# Mutating a nanobody against the sulfur carrier ThiS

The starting design was a 126-residue nanobody modelled against thiamine biosynthesis protein ThiS from Polyangiaceae.

Target sequence: MVVIELYGVARLRAGHDHVEVEASSLGEAIQALGARCPALSPHVVEGPRLSPSYLVAVNGRHLTADPDTPLAEGDVVVLLSADAGG

Starting nanobody: QVQLQESGGGLVAAGGSLRLSCAASGNTDSITITGWYRQAPGKERELVASISSDGDTDYADSVKGRFTISRDNAKNTVYLAMASLKPEDTAVYYCAALELRPGGGYYPYESVSFYWGQGTQVTVSS

The two are predicted to dock like this:
Amino acid sequence: MVVIELYGVARLRAGHDHVEVEASSLGEAIQALGARCPALSPHVVEGPRLSPSYLVAVNGRHLTADPDTPLAEGDVVVLLSADAGG
Amino acid sequence: QVQLQESGGGLVAAGGSLRLSCAASGNTDSITITGWYRQAPGKERELVASISSDGDTDYADSVKGRFTISRDNAKNTVYLAMASLKPEDTAVYYCAALELRPGGGYYPYESVSFYWGQGTQVTVSS
């Protein structure tokens, strides 16, 4: 199981603080997230891909939006909006 | 709150080098990942490089072998050493910091915040 933690707009749209999914890659995790939380499509997720303004932090160590990023059991994926601030 | 101050941008000839600096101030205790993004005119902002508090680094494929991200913890400063610069590297470079504040047990994080600098221009002439 991989835990996807949701914040901000994604949390509000999904209605959940987190979602647990079976996945071995980021693309699989994002696809499962979209299936579990249809309200995230297309603004946050679309199939296995994040919308261009979104990325993830994996285990607080790696920033990525690449759907081929490998994931392991117990990984924590934090969904982030990277919209420009100032 | 965290403030980020970029420096080191400028005009450089192709093949040249620059070093960008991102100094963090304020309450930096929960900064977990610091990175550099860039945005060229008419393009989307893209992640260039990042470094975690544990020292893990990531690089975009387009800059691997040419750019190096590093951290000086004593100065709360993250550097991007850019070598073998190409005209395609021309962009506004933004420092960004991810704060993951620990929570009281049920979830891993109490809060998540993403802080941005104002950007520094890098222009690579042919």
């Amino acid at each position: 199981m991989v835990v996807i933690e949701l914040y901000g707009v994604a949390r509000l749209r999904a209605g959940h603080d987190h979602v647990e999914v079976e996945a071995s890659s980021l693309g699989e995790a994002i696809q499962a997230l979209g299936a579990r939380c249809p309200a995230l499509s297309p603004h946050v997720v679309e199939g296995p891909r994040l919308s261009p303004s979104y990325l993830v932090a994996v285990n607080g160590r790696h920033l990525t939006a690449d759907p081929d990023t490998p994931l392991a059991e117990g990984d924590v994926v934090v969904l982030l909006s990277a919209d420009a601030g100032g | 709150q965290v403030q980020l101050q970029e420096s080191g941008g400028g005009l450089v000839a192709a093949g040249g080098s620059l070093r960008l600096s991102c100094a963090a101030s304020g309450n930096t205790d929960s900064i977990t990942i610091t990175g550099w993004y860039r945005q060229a005119p008419g393009k989307e902002r893209e992640l260039v490089a990042s470094i975690s508090s544990d020292g893990d680094t990531d690089y975009a494929d387009s800059v691997k072998g040419r750019f190096t991200i590093s951290r000086d913890n004593a100065k709360n400063t993250v550097y991007l050493a850019m070598a073998s610069l190409k005209p395609e590297d021309t962009a506004v470079y933004y420092c960004a910091a991810l704060e993951l504040r620990p929570g009281g047990g049920y979830y891993p994080y109490e809060s998540v915040s993403f802080y941005w600098g104002q950007g520094t221009q890098v222009t690579v002439s042919s």

Numbering runs sequentially along each chain and follows no antibody scheme. All structures and binding effects here were computed, not measured.

The nanobody sat across two patches. CDR1, CDR2 and framework Leu47 covered the target's Gly60 to Leu63, where Arg61 formed salt bridges with the binder's Asp54 and Asp56. CDR3 lay over the target's Glu5, Tyr7, His18, Val78, Leu80 and Ala82. Each trial mutated the best design so far, called the reference.

1. The first trial combined p.Thr32Asn in CDR1 with p.Tyr106Ser and p.Pro108Arg in CDR3. Thr32 had grazed target Gly60, Tyr106 had no steady partner, and Pro108 lay against target Glu5. The variant was expected to bind about as well as the reference, which was retained. Arg108 formed a salt bridge with Glu5 and reached target Val76, but the binder's Asp58 lost its close packing with target His62. Gains and losses may have cancelled.

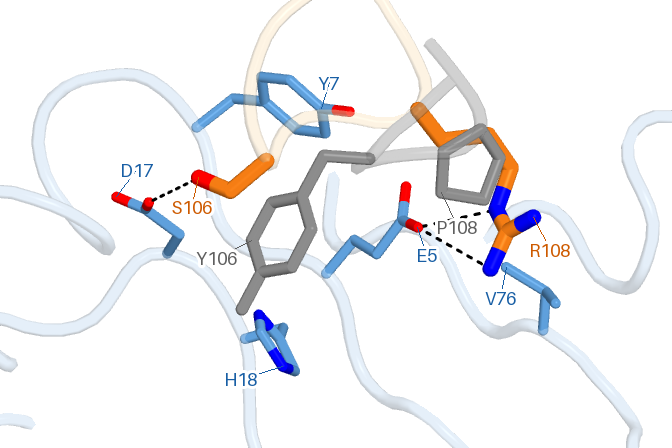
The p.Pro108Arg and p.Tyr106Ser sites near target Glu5, Asp17 and Val76, with old side chains gray, new ones orange and target residues blue. Each close-up shows one of several predicted models, with close polar atoms joined by dashes; the text counts only contacts that most of the models share.

2. In CDR3, p.Leu98Asn and p.Pro108Glu replaced residues touching target Leu80 and Glu5, respectively. A weaker binder was expected, and it could not be placed reliably on the target. Asparagine is a poor partner for leucine, and glutamate could repel Glu5, so either mutation might have been responsible.

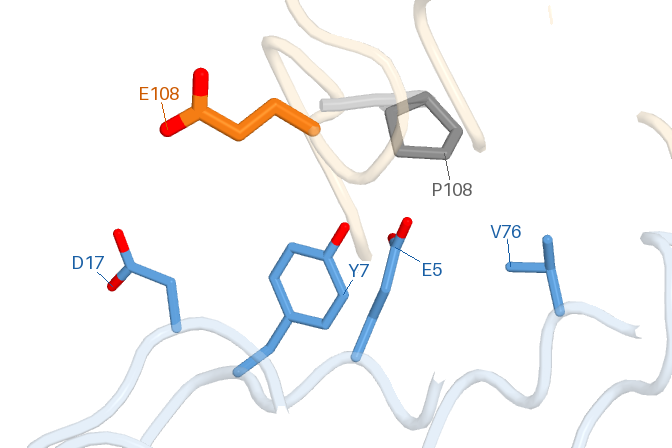
The p.Pro108Glu variant laid onto the reference pose, near target Glu5 and Val76.

3. This trial joined p.Asp54Glu in CDR2 to p.Tyr109Glu and p.Val112Ile in CDR3. Asp54 had paired with target Arg61, Tyr109 had covered target Val78, and Val112 had met target Tyr7 and Val78. Expected binding was essentially unchanged, and the reference stood. The pose shifted: Glu54 touched Arg61 without a salt bridge, Glu109 only brushed target Tyr7 and Arg11, and Ile112 met Tyr7 and target Leu80. The rearrangement may have offset the lost contacts.

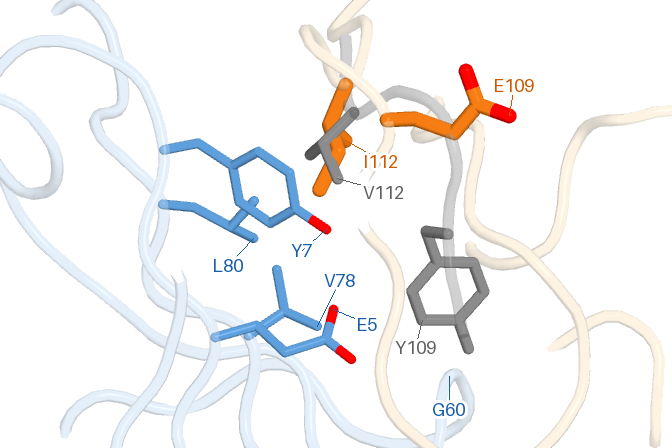
The p.Val112Ile and p.Tyr109Glu sites with target Tyr7, Val78 and Leu80.

4. Alone, p.Ile33Pro altered the CDR1 residue spanning target Gly60, Arg61, His62 and Leu63. The result was expected to be a weaker binder and had no dependable pose. Proline probably could not reproduce isoleucine's broad hydrophobic contact, and may also have distorted the loop.

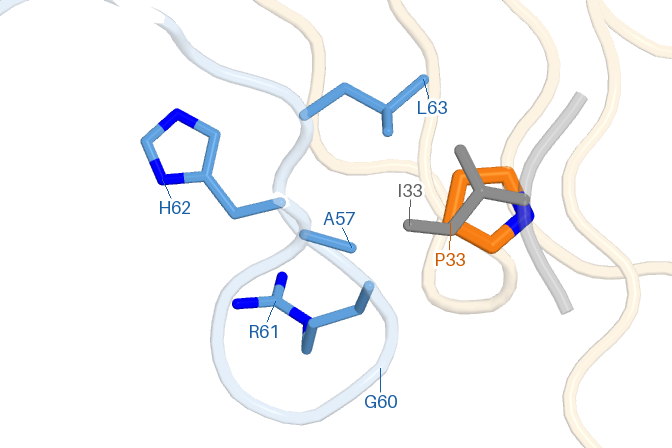
The p.Ile33Pro site beside target Gly60 to Leu63.

5. Mutations p.Thr32Ser, p.Ser52Tyr and p.Leu98Phe changed one position in each CDR. Thr32 had skimmed target Gly60, Ser52 adjoined target Arg61, and Leu98 rested against target Leu80. This variant, too, was expected to be a weaker binder, with its placement uncertain. Either aromatic ring might have crowded a site that suited a smaller residue.

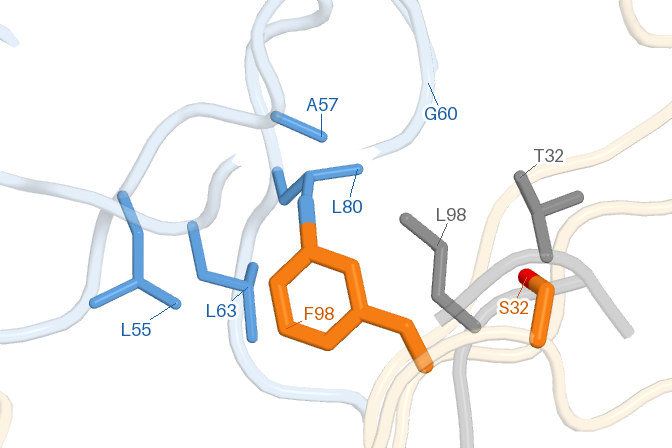
The p.Leu98Phe and p.Thr32Ser sites with target Gly60, Leu63 and Leu80.

6. Next came p.Ser50Leu in CDR2 and p.Tyr107Glu in CDR3. Ser50 had lightly touched target Leu63, and Tyr107 had leaned on target His18. The pair was expected to give a weaker binder, and no reliable complex emerged. Leucine may have been too bulky, or glutamate unwelcome near the target's acidic Asp17.

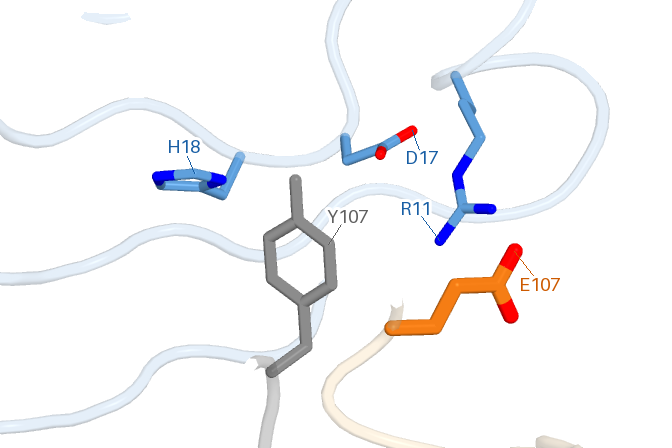
The p.Tyr107Glu variant laid onto the reference pose, near target Asp17 and His18.

7. Within CDR3, p.Tyr106Pro changed a residue with no lasting target contact, while p.Val112Asn changed one touching target Tyr7 and Val78. The expectation was a weaker binder, without a trustworthy pose. Since isoleucine had been tolerated at 112, a polar amide against this hydrophobic patch was a plausible cause.

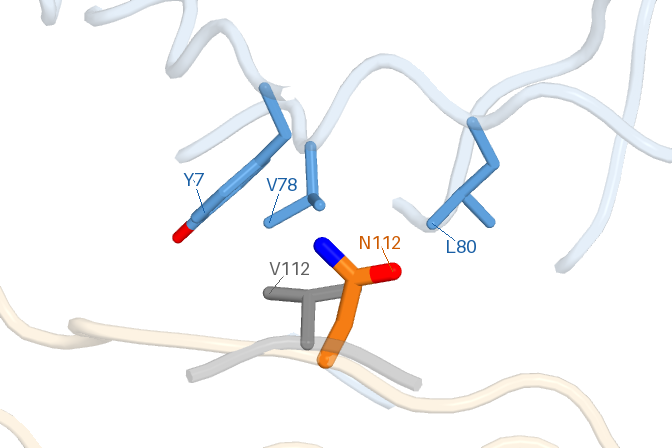
The p.Val112Asn site facing target Tyr7, Val78 and Leu80.

8. The CDR3 mutations p.Glu99Val, p.Tyr106Ser and p.Phe114Thr were made together. Only Phe114 had held a steady contact, with target Ala82. The variant was expected to be a weaker binder, and its position was unresolved. Threonine may have been too short to replace that contact, though it was not tested alone.

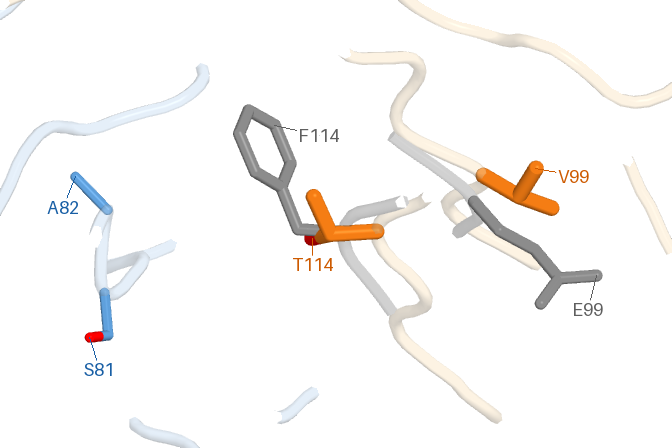
The p.Phe114Thr and p.Glu99Val sites with target Ser81 and Ala82.

9. Here p.Asp56Asn in CDR2 accompanied p.Tyr106Pro and p.Phe114Gln in CDR3. Asp56 had paired with target Arg61 and touched target His62, Tyr106 lacked a steady partner, and Phe114 met target Ala82. This design was expected to be a much stronger binder and became the reference. Asn56 hydrogen-bonded to the Arg61 backbone and to His62, while Gln114 bonded to the backbone of target Ser81. Pro106 made no steady contact. Amides can donate hydrogen bonds that carboxylates and phenyl rings cannot, which may explain the gain, although credit could not be divided.

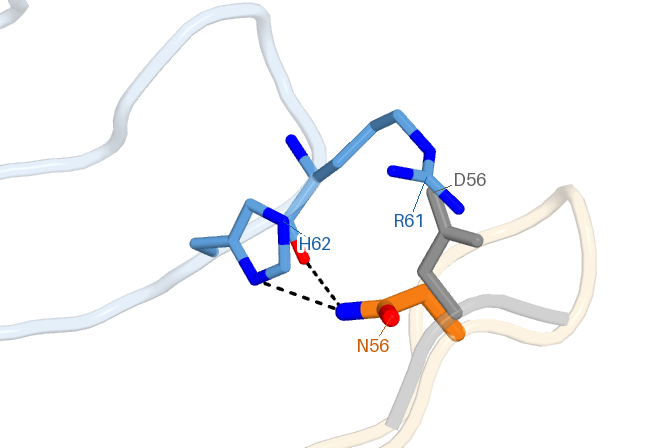
The p.Asp56Asn site beside target Arg61 and His62.

10. The new reference received p.Ser50Asn and p.Asp58Glu in CDR2, and p.Tyr107Ile in CDR3. Ser50 had sat against target Leu63, Asp58 had hydrogen-bonded to target His62, and Tyr107 had touched target His18. A much weaker binder was expected, with no credible placement. Lengthening either CDR2 side chain may have spoiled a close fit.

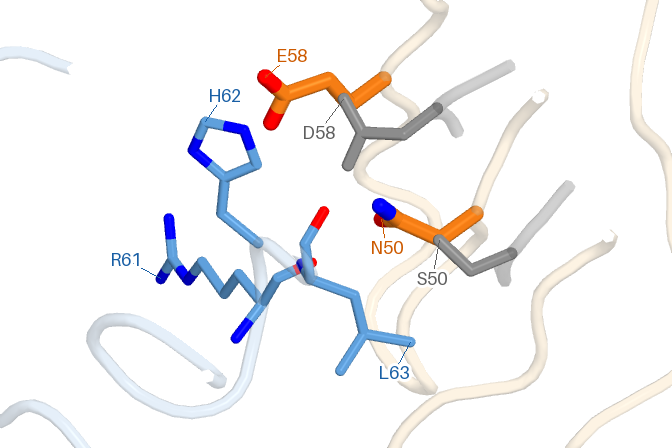
The p.Asp58Glu and p.Ser50Asn sites along target Arg61, His62 and Leu63.

11. The reversion p.Asn56Asp was combined with p.Leu100Phe and p.Tyr109Phe in CDR3. Asn56 had bonded to target Arg61 and His62, and Leu100 had grazed target Gly60 and Val78. Tyr109 had covered Val78 and bonded through its backbone to target Tyr7. The variant was expected to be a much weaker binder. Both phenylalanines made broader contact with the target, but Asp56 only brushed His62, and the bond to Tyr7 disappeared. Added packing apparently did not repay the lost hydrogen bonds.

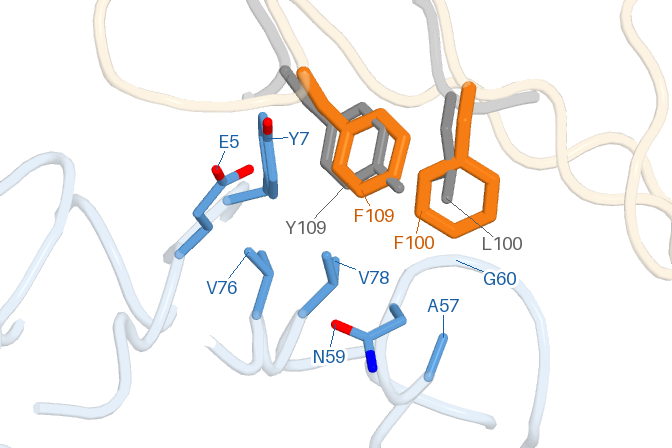
The p.Tyr109Phe and p.Leu100Phe sites among target Glu5, Gly60, Val76 and Val78.

12. Mutations p.Glu99Val and p.Pro108Arg were paired in CDR3, where Glu99 had no steady partner and Pro108 touched target Glu5 and Val76. Expected to be a stronger binder, this design became the reference. Val99 stayed out of steady contact, while the backbones of Arg108 and Tyr109 both hydrogen-bonded to Glu5. Replacing proline frees a backbone NH, which may have helped. Each mutation had appeared earlier in a variant showing no gain, so context probably mattered.

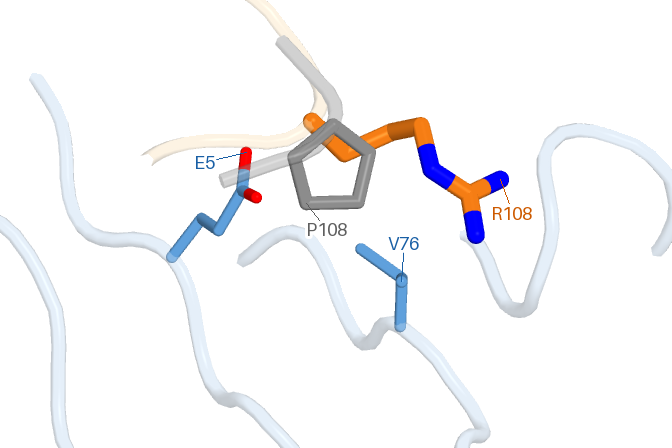
The p.Pro108Arg site with target Glu5 and Val76.

13. This trial introduced p.Asp58Tyr in CDR2, with p.Tyr109Trp and p.Ser111Glu in CDR3. Asp58 had bonded to target His62. Tyr109 had made backbone bonds to target Glu5 and Tyr7 while covering target Val76 and Val78, and Ser111 had skimmed Tyr7. The outcome was expected to be a much weaker binder. Tyr58 turned to target Leu63, Thr64 and Asp66, Trp109 lost the backbone bonds, and Glu111 found no steady partner. The binder's Asn56 also lost its bond to target Arg61. The larger rings probably disturbed both patches.

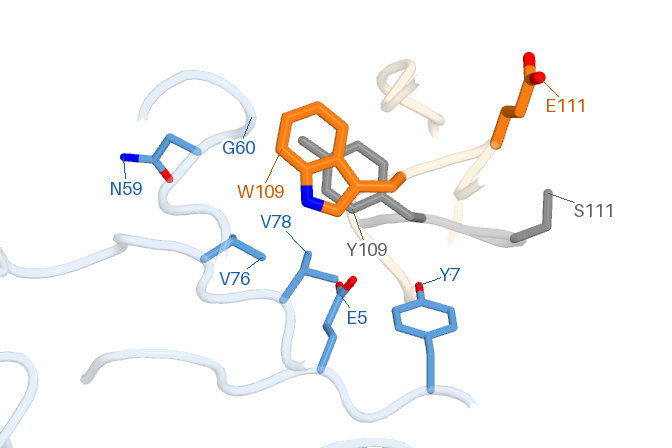
The p.Tyr109Trp and p.Ser111Glu sites near target Glu5, Tyr7, Gly60 and Val78.

14. In CDR2, p.Asp54Asn neutralized a salt-bridge partner of target Arg61; in CDR3, p.Tyr107Ala trimmed a residue that now only grazed target Glu5. The variant was expected to be a comparable binder, so the reference remained. Ala107 settled against Glu5 and the binder's Pro106 reached target His18, but the salt bridge and Asn56's bond to the Arg61 backbone were lost. A better CDR3 fit may have balanced a poorer CDR2 fit.

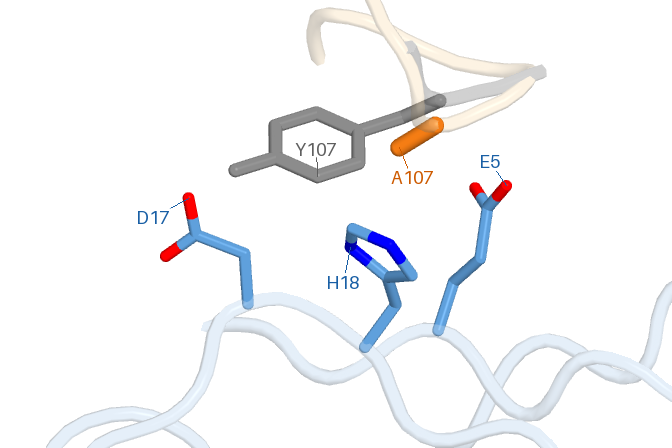
The p.Tyr107Ala site near target Glu5, Asp17 and His18.

15. The single mutation p.Ser52Glu changed a CDR2 residue lying against target Arg61. It was expected to produce a much weaker binder, and no convincing pose was found. Although its charge complemented arginine, glutamate probably lacked room, consistent with the earlier tyrosine variant.

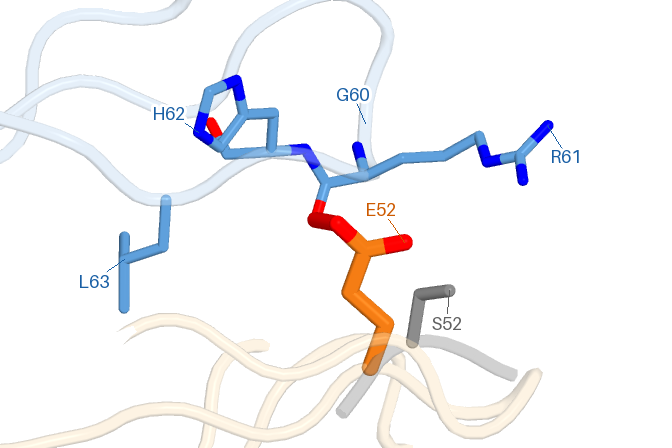
The p.Ser52Glu site beside target Gly60 to Leu63.

16. Mutations p.Ile33Tyr, p.Asp58Arg and p.Arg108His spanned all three CDRs. Ile33 had contacted target Gly60, Arg61 and Leu63, Asp58 had bonded to target His62, and Arg108 had bonded through its backbone to target Glu5. The combination was expected to be a much weaker binder and could not be positioned with confidence. Crowding at 33 or a positive charge near Arg61 might explain this, but neither was isolated.

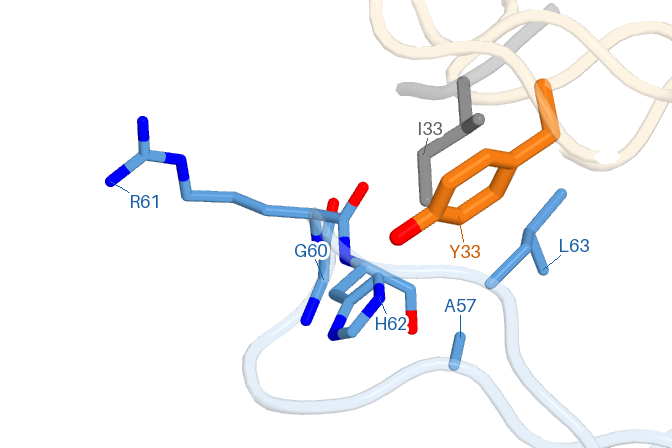
The p.Ile33Tyr site facing target Gly60, Arg61 and Leu63.

17. On its own, p.Tyr107Pro replaced the CDR3 tyrosine that lightly touched target Glu5. The variant was expected to be a stronger binder and became the reference. Pro107 nestled against target Glu5 and Asp17, and the binder's Pro106 reached target His18. As with alanine, a compact residue seemed to let the loop approach, and proline may also have stiffened it.

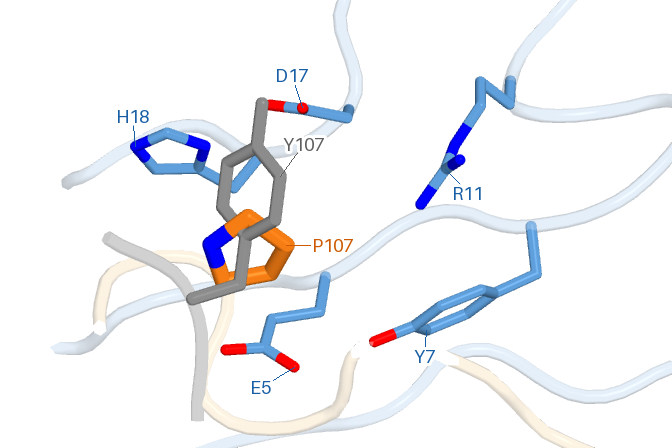
The p.Tyr107Pro site with target Glu5, Asp17 and His18.

The best design came from trial 17 and carried p.Asp56Asn, p.Glu99Val, p.Tyr106Pro, p.Tyr107Pro, p.Pro108Arg and p.Phe114Gln. It was expected to be a much stronger binder than the starting nanobody, and its interface was predicted with confidence.

Final nanobody: QVQLQESGGGLVAAGGSLRLSCAASGNTDSITITGWYRQAPGKERELVASISSDGNTDYADSVKGRFTISRDNAKNTVYLAMASLKPEDTAVYYCAALVLRPGGGPPRYESVSQYWGQGTQVTVSS

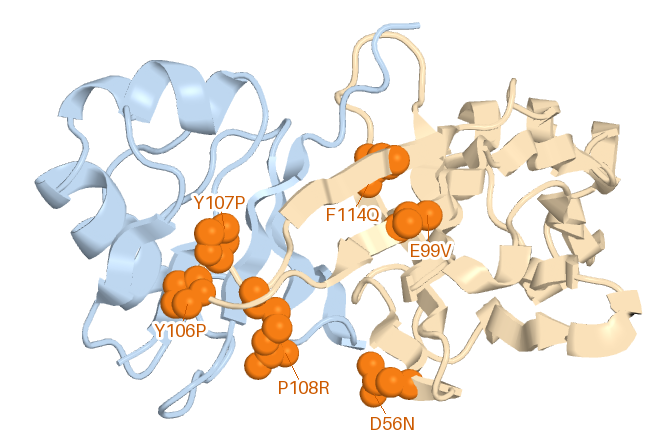
The whole final complex, with the target pale blue, the binder pale orange and side chains that differ from the start as orange spheres.

Along the target's Gly60 to Leu63, the predictions favored a close fit from the binder: hydrophobic Ile33, small serines at 50 and 52, an amide at 56 for the Arg61 backbone, and Asp58 for His62. The salt bridge from Asp54 appeared less critical.

In CDR3, they favored compact prolines at 106 and 107 near target His18 and Asp17, with Arg108 and Tyr109 offering backbone hydrogen bonds to target Glu5 and, from Tyr109, to Tyr7. Aliphatic residues at 98 and 112 suited target Leu80 and Tyr7, and Gln114 reached the target's Ser81 backbone.

The predictions argued most directly against proline at 33 and glutamate at 52. Less certainly, because those mutations came in groups, they disfavored larger residues at 50 and 58, polar ones at 98 and 112, and aromatic packing gained at the cost of backbone hydrogen bonds.